The target was the LXG domain of a WXG superfamily protein from Bacillaceae: MGNLADVEQTASIINNAIRDLPDTFNKNKNEVSQLENEIQDLLHVIEFSSFNAHEGWKLSKQLKKARTKRRTLKNENEQIEPLLSFCKKTRNYLGELDDVIQDIHQVKKNQKNRTYRCRVLEDLQNKF

The starting binder was a nanobody (VHH) of 118 residues: QVQLQESGGGLVQAGGSLRLSCAASGSTVSTNLVGWYRQAPGKEREFVAAILSSGTTLYADSVKGRFTISRDNAKNTVYLQMNSLKPEDTAVYYCAVGDRASGGKTYWGQGTQVTVSS

Backbone model:
């Protein structure tokens, strides 16, 4: 094994990352929208309710959880966003990269089959 | 126009059960906050139960374990199943919706009387 653990795997990770980041961005956007609705609903419950201290604590804990998760997803999307135009621009090349990955797979298969069989055939040819 | 129609109230003995219904029109219960509130004579309106647009349910401590809020999206109706009723549950019960299409405005039903006798 050279300096890379697996060339095919490394190429696949790159291809999958470029493919998946736009999907992750959209998934995060959708979840942020759902969390914004949740936060709005919790604020309405707080605004129009009278409730005891324990009920208030539970509502505030739910609100904190929703707002914290929303911030995490927004922060992740801020990191992904600069890559989106690159992913869109290179989308057409992902098929070519898939083909290259398949070529690497075939090379690995050929290397596995290159063992004693070639030496055995060569020896047999030389006896005739 | 958002309209809410409560039904299912009445007189029941302590330990009994009732199911309240809130039929909505002009607002969709599956995408909005819907809640139940109650007001006894001489008291402030208090929170009873809510179902958020997410399906998350919230209950006042005084009713948790006894009351269950649910919704039927096909009928655009929210229910409050009230079990193990106590005299202190006696109140007018109101349905309310926090309607997103109206900028989050709250609409109230007319109320339905629940009376629990000892």
């Amino acid at each position: 094994m050279g300096n890379l653990a697996d060339v095919e795997q490394t190429a696949s990770i790159i291809n999958n990352a470029i493919r998946d980041l736009p999907d992750t961005f959209n998934k995060n956007k959708n979840e942020v929208s759902q969390l914004e609705n949740e936060i709005q609903d919790l604020l309405h419950v707080i605004e129009f309710s009278s409730f005891n201290a324990h009920e208030g604590w539970k509502l505030s804990k739910q609100l904190k959880k929703a707002r914290t998760k929303r911030r995490t997803l927004k922060n992740e999307n801020e990191q992904i966003e600069p890559l989106l135009s690159f992913c869109k621009k290179t989308r057409n090349y992902l098929g070519e990269l898939d083909d290259v990955i398949q070529d690497i797979h075939q090379v690995k298969k050929n290397q596995k089959n290159r063992t004693y069989r070639c030496r055995v055939l060569e020896d047999l040819q030389n006896k005739f | 126009q958002v309209q809410l129609q409560e039904s299912g109230g009445g007189l029941v003995q302590a330990g009994g059960s009732l199911r309240l219904s809130c039929a909505a029109s002009g607002s969709t219960v599956s995408t909005n906050l819907v809640g139940w509130y109650r007001q006894a004579p001489g008291k402030e309106r208090e929170f009873v139960a809510a179902i958020l647009s997410s399906g998350t349910t919230l209950y006042a401590d005084s009713v948790k374990g006894r009351f269950t809020i649910s919704r039927d999206n096909a009928k655009n109706t929210v229910y409050l199943q009230m079990n193990s009723l106590k005299p202190e549950d006696t109140a007018v019960y109101y349905c309310a919706v926090g309607d997103r299409a109206s900028g989050g405005k709250t609409y109230w039903g007319q109320g339905t009387q629940v009376t629990v006798s000892s």

All structures and binding outcomes here were computed, and none was measured in a laboratory. Residues are numbered sequentially along each chain, without an antibody numbering scheme.

The nanobody sat against a mostly helical stretch of the target. Binder L33 in CDR1, framework F47, and L52 and L58 in CDR2 together covered target D41, L42, H44, V45 and S49. Binder S53 and S54 hydrogen-bonded to target D41 and E38, respectively. From CDR3, R100 formed a salt bridge with target D41 and hydrogen bonds to N37 and Q40, while the G104 backbone bonded to target H44 and T106 rested against target F48. Framework D61 reached target N52, H54, E55 and K58.

This design was the first reference, the best design so far, on which each variant was built and against which it was judged.

## Variant 1

With G to R at position 98 and T to D at position 106, both in CDR3, the predicted grip on the target was far looser. Binder G98 had grazed target H44, and T106 had lain against target F48. The variant could not be placed reliably, so its contacts were unknown. Charged groups may have suited this aromatic patch poorly.

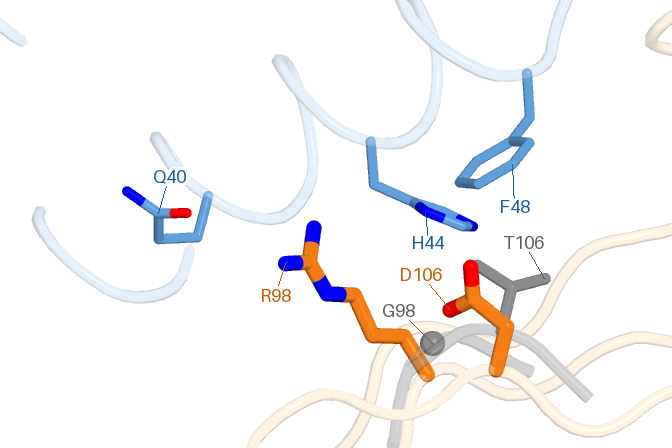
G98R and T106D near target Q40, H44 and F48, with old side chains gray, new ones orange and target residues blue. Each close-up shows one of several predicted models, with close polar atoms joined by dashes; the description keeps to bonds found in a majority of the models.

## Variant 2

The variant with L to N at position 52 and S to I at position 54, both in CDR2, was modelled as a much weaker binder. No dependable pose emerged. Asparagine offered less nonpolar surface than leucine to target D41 and L42, and isoleucine could not keep serine's hydrogen bond to target E38. Either could have mattered.

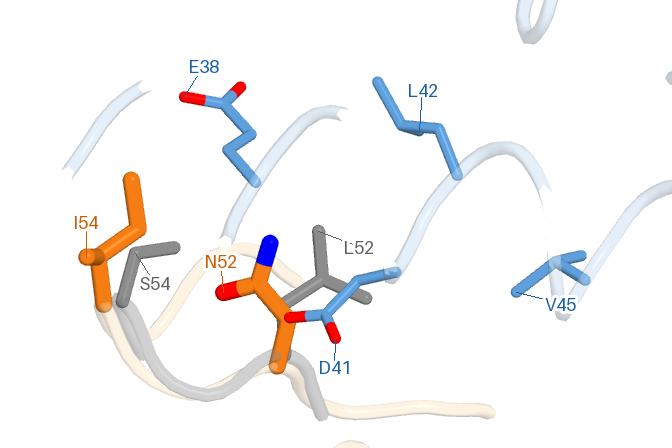
L52N and S54I with target E38, D41, L42 and V45.

## Variant 3

For predicted binding, L to I at position 52 with S to D at position 53 was severely detrimental. The binder's placement was uncertain. Isoleucine altered the shape that had fitted target D41 and L42. Aspartate put a negative charge where serine had hydrogen-bonded to target D41, making repulsion plausible.

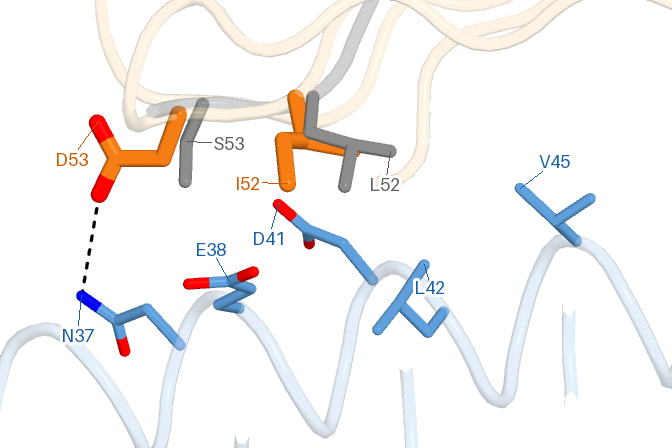
L52I and S53D with target N37, E38, D41, L42 and V45.

## Variant 4

The binder with S to R at position 54 and T to L at position 106 was expected to bind far less avidly than the reference. Arginine might have paired with target E38, serine's former partner, and leucine might have suited target F48. No credible complex formed, however, so contacts could not explain the result.

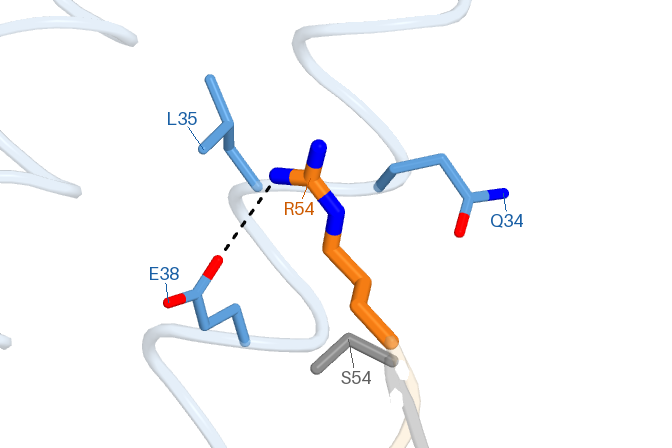
S54R with target Q34, L35 and E38.

## Variant 5

With Y to I at position 59 in CDR2 and T to Y at position 106, the binder was predicted to outbind the reference. Position 59 had no lasting target contact before or after. Binder Y106 lay against target F48, as threonine had, and framework Y37 gained a hydrogen bond to target S49. A broad aromatic ring plausibly matched F48 better, though an indirect effect of I59 could not be excluded. Both replacements were carried forward in the new reference.

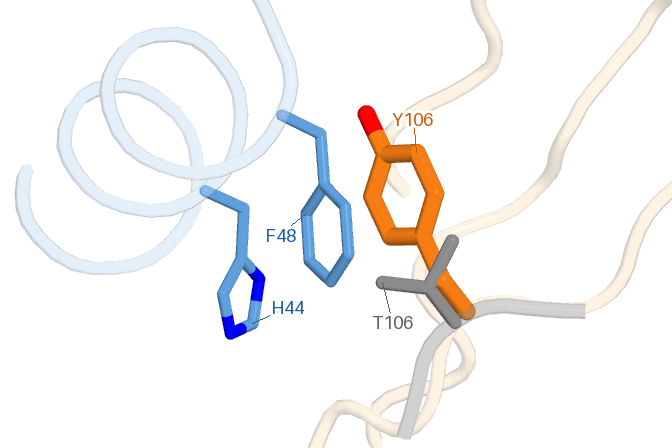
T106Y with target H44 and F48.

## Variant 6

After L to Y at position 52 and R to L at position 100, the computed hold on the target was much looser. The model settled on no trustworthy arrangement. Leucine could not supply R100's salt bridge to target D41 or its hydrogen bonds to N37 and Q40, and tyrosine may have fitted poorly against target D41 and L42.

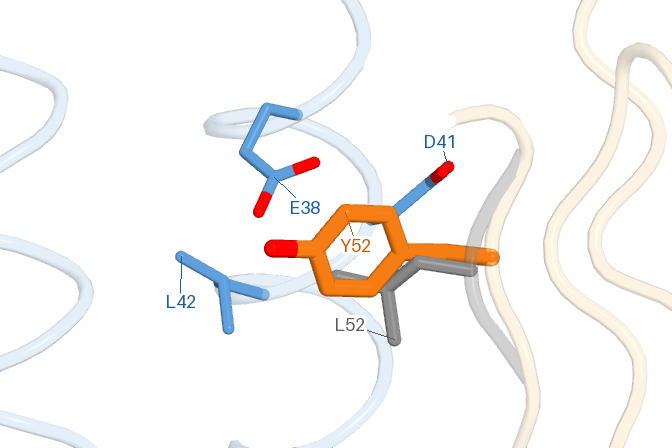
L52Y with target E38, D41 and L42, the variant overlaid on the earlier design's pose.

## Variant 7

Pairing L to Y at position 52 with G to L at position 104 in CDR3 gave a far weaker binder in the model. Glycine had by now only brushed target Q40 and H44, and the variant's own contacts could not be established. Losing leucine's fit at position 52 was a suspect shared with variant 6, but Y52 was never tried alone.

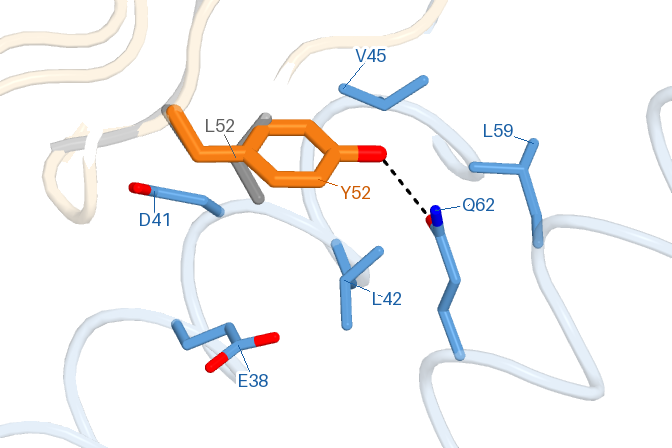
L52Y with target E38, D41, L42, V45, L59 and Q62.

## Variant 8

T to I at position 56 in CDR2 with Y to D at position 106 was strongly detrimental to predicted binding. Binder I56 leaned on target E38, which threonine had only grazed. Binder D106 still touched target F48 and added a hydrogen bond to H44. Elsewhere, binder S54 and R100 lost their bonds to target E38 and Q40, and binder Y37 lost its packing against S49. Those losses, and the missing ring beside F48, probably outweighed the new contacts.

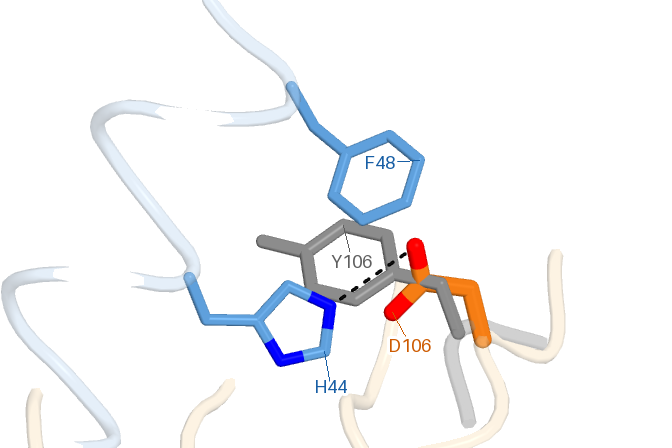
Y106D with target H44 and F48.

## Variant 9

With S to N at position 54 and G to Q at position 104, the binder was expected to bind less avidly than the reference. Binder Q104 reached target Q40 and H44 and hydrogen-bonded to Q40, but binder N54 lost serine's bond to target E38. The CDR2 loss may have exceeded any CDR3 gain.

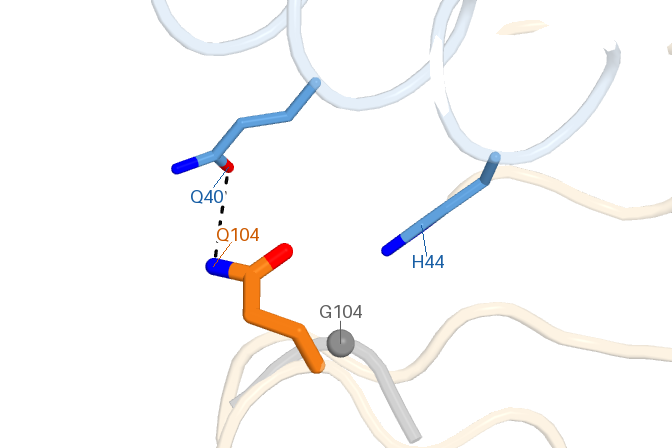
G104Q with target Q40 and H44.

## Variant 10

With G to W at position 98 and G to N at position 104, the binder outperformed the reference in the prediction. Neither glycine had been making firm contact. Binder W98 now lay across target H44 and F48, and N104 settled against target Q40 and H44, although binder R100 lost its bond to the backbone of target N37. Covering this partly aromatic surface probably helped, but the credit could not be divided. This variant became the reference.

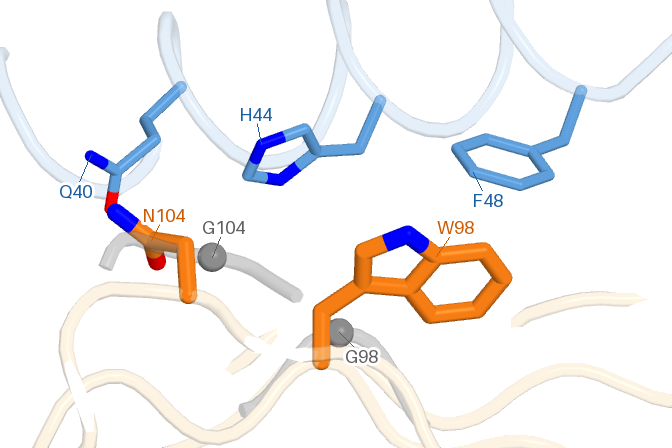
G104N and G98W with target Q40, H44 and F48.

## Variant 11

S to R at position 53 with W to L at position 98 loosened the predicted grip greatly. Binder R53 kept the backbone bond to target D41 and added a salt bridge there, along with hydrogen bonds to target N37. Binder L98 touched target H44 but no longer F48, which binder W108 now met. Binder F47, L52 and R100 lost contact with target V45, E38 and N37, respectively, suggesting a shifted fit that the new bonds did not repay.

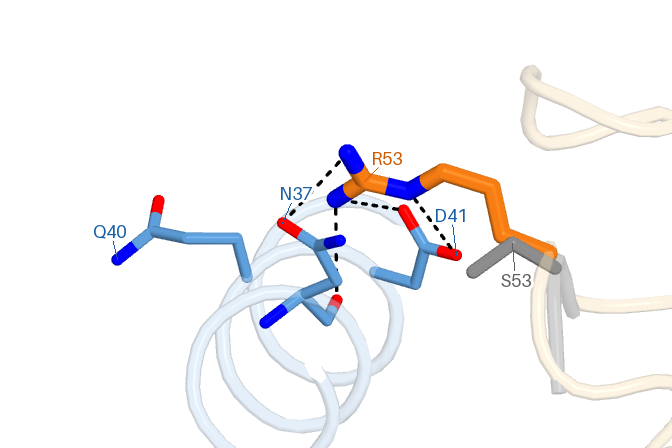
S53R with target N37, Q40 and D41.

## Variant 12

The variant with L to G at position 33 in CDR1 and N to T at position 104 was modelled as a much poorer binder. Glycine gave up leucine's cover of target V45 and scarcely reached D41, while threonine kept target H44 but lost Q40. Binder W98, R100 and Y106 gained contacts, but binder Y37 and T56 lost hydrogen bonds to target S49 and E38. Removing leucine may have hollowed out the interface.

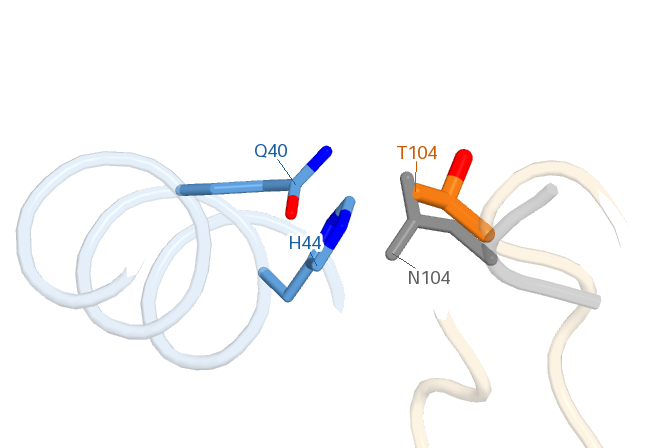
N104T with target Q40 and H44.

## Variant 13

For computed binding, A to L at position 50 in CDR2 with L to F at position 52 was highly detrimental. Both larger side chains pressed on target V45, which alanine had only skimmed, and F52 kept target D41 and L42 but left E38. Binder F47 exchanged target V45 for E55, and binder S54 and T56 lost their bonds to target E38. The added bulk may have displaced CDR2.

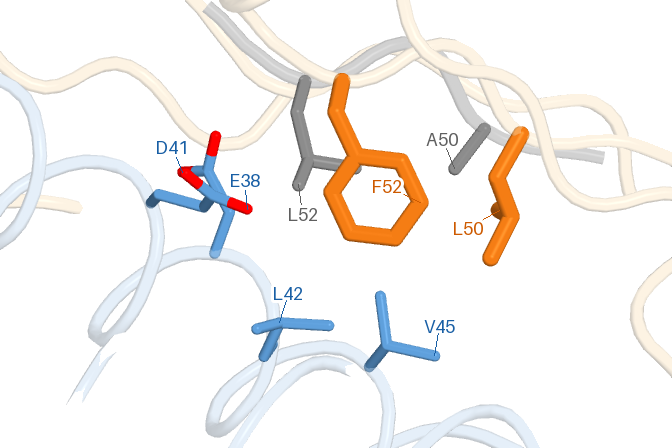
L52F and A50L with target E38, D41, L42 and V45.

## Variant 14

The binder with T to I at position 56 and R to K at position 100 was expected to bind much less avidly. Isoleucine touched target E38 but could not keep threonine's hydrogen bond, and binder L52 and S54 lost that residue too. Lysine preserved the salt bridge to target D41 and contact with N37, but dropped the bond to Q40. Positive charge alone seemed insufficient to preserve this polar network.

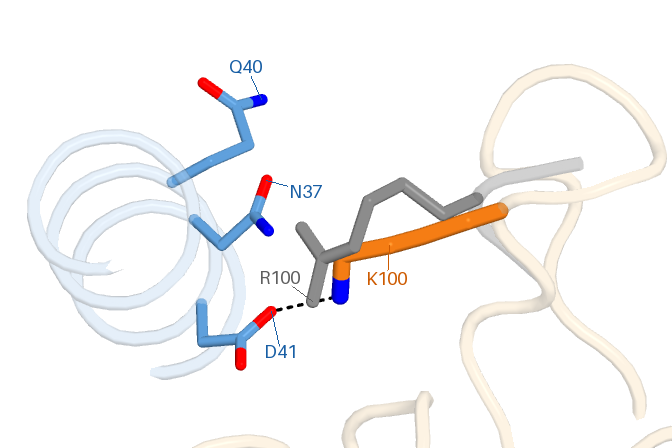
R100K with target N37, Q40 and D41.

## Variant 15

With T to S at position 56 and R to N at position 100, the binder was predicted to underperform the reference. Serine lost the hydrogen bond to target E38 despite its hydroxyl. The shorter, neutral N100 hardly reached target N37 and Q40 and made no salt bridge to D41. The contacts did not explain why this setback was milder than variant 14's.

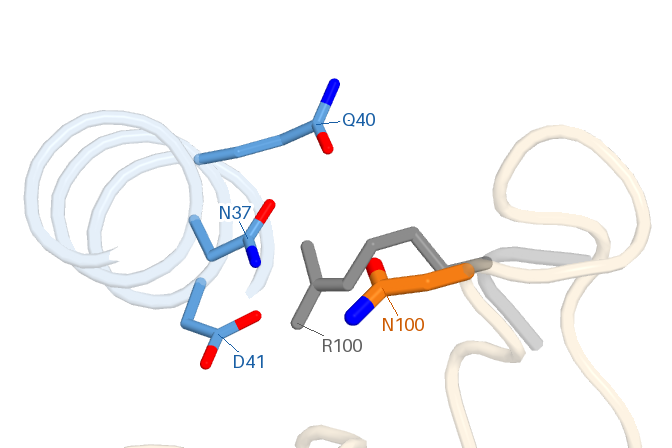
R100N with target N37, Q40 and D41.

## Variant 16

S to H at position 53 with W to Y at position 98 made the modelled grip far looser. Histidine added hydrogen bonds to target Q34 and E38 but lost serine's side-chain bond to D41. Binder Y98 still covered target H44 and F48, and R100 gained a bond to target N37, while binder Y37 lost contact with F48. The contacts offered no clear reason for so large a drop.

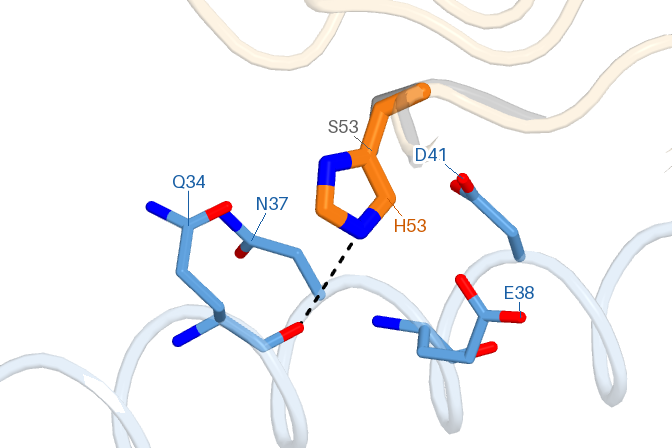
S53H with target Q34, N37, E38 and D41.

## The final design and the target's preferences

The best design was variant 10: QVQLQESGGGLVQAGGSLRLSCAASGSTVSTNLVGWYRQAPGKEREFVAAILSSGTTLIADSVKGRFTISRDNAKNTVYLQMNSLKPEDTAVYYCAVWDRASGNKYYWGQGTQVTVSS

It carried I59, W98, N104 and Y106 and was predicted to bind far better than the start, with moderate confidence in the modelled interface.

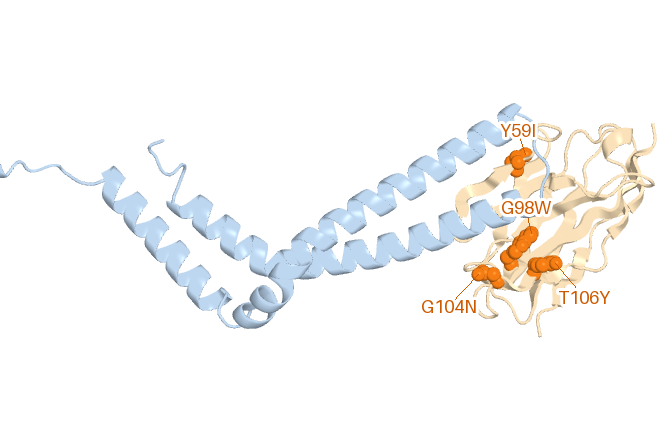
The final complex, with the target pale blue, the binder pale orange and side chains that differ from the start as orange spheres.

Because replacements always came in pairs, preferences at single positions remained inferences. The predictions favored large aromatics, binder W98 and Y106, over the target's H44 and F48 patch, with a compact amide, N104, beside target Q40 and H44. They favored binder L33 and L52 over the target surface formed by D41, L42 and V45. At target E38 and D41, they favored the small hydroxyl side chains of binder S53, S54 and T56, together with R100, whose long, charged side chain linked target D41 and Q40. Binder Y37, F47, L58 and D61 extended the interface from target V45 to L59 but were never varied.

The predictions disfavored variants with charge beside target F48, extra bulk at binder positions 50 to 54, a stripped side chain at position 33, or any substitute tried for L52 or R100. New contacts did not make up the difference in any variant that lost hydrogen bonds to target E38.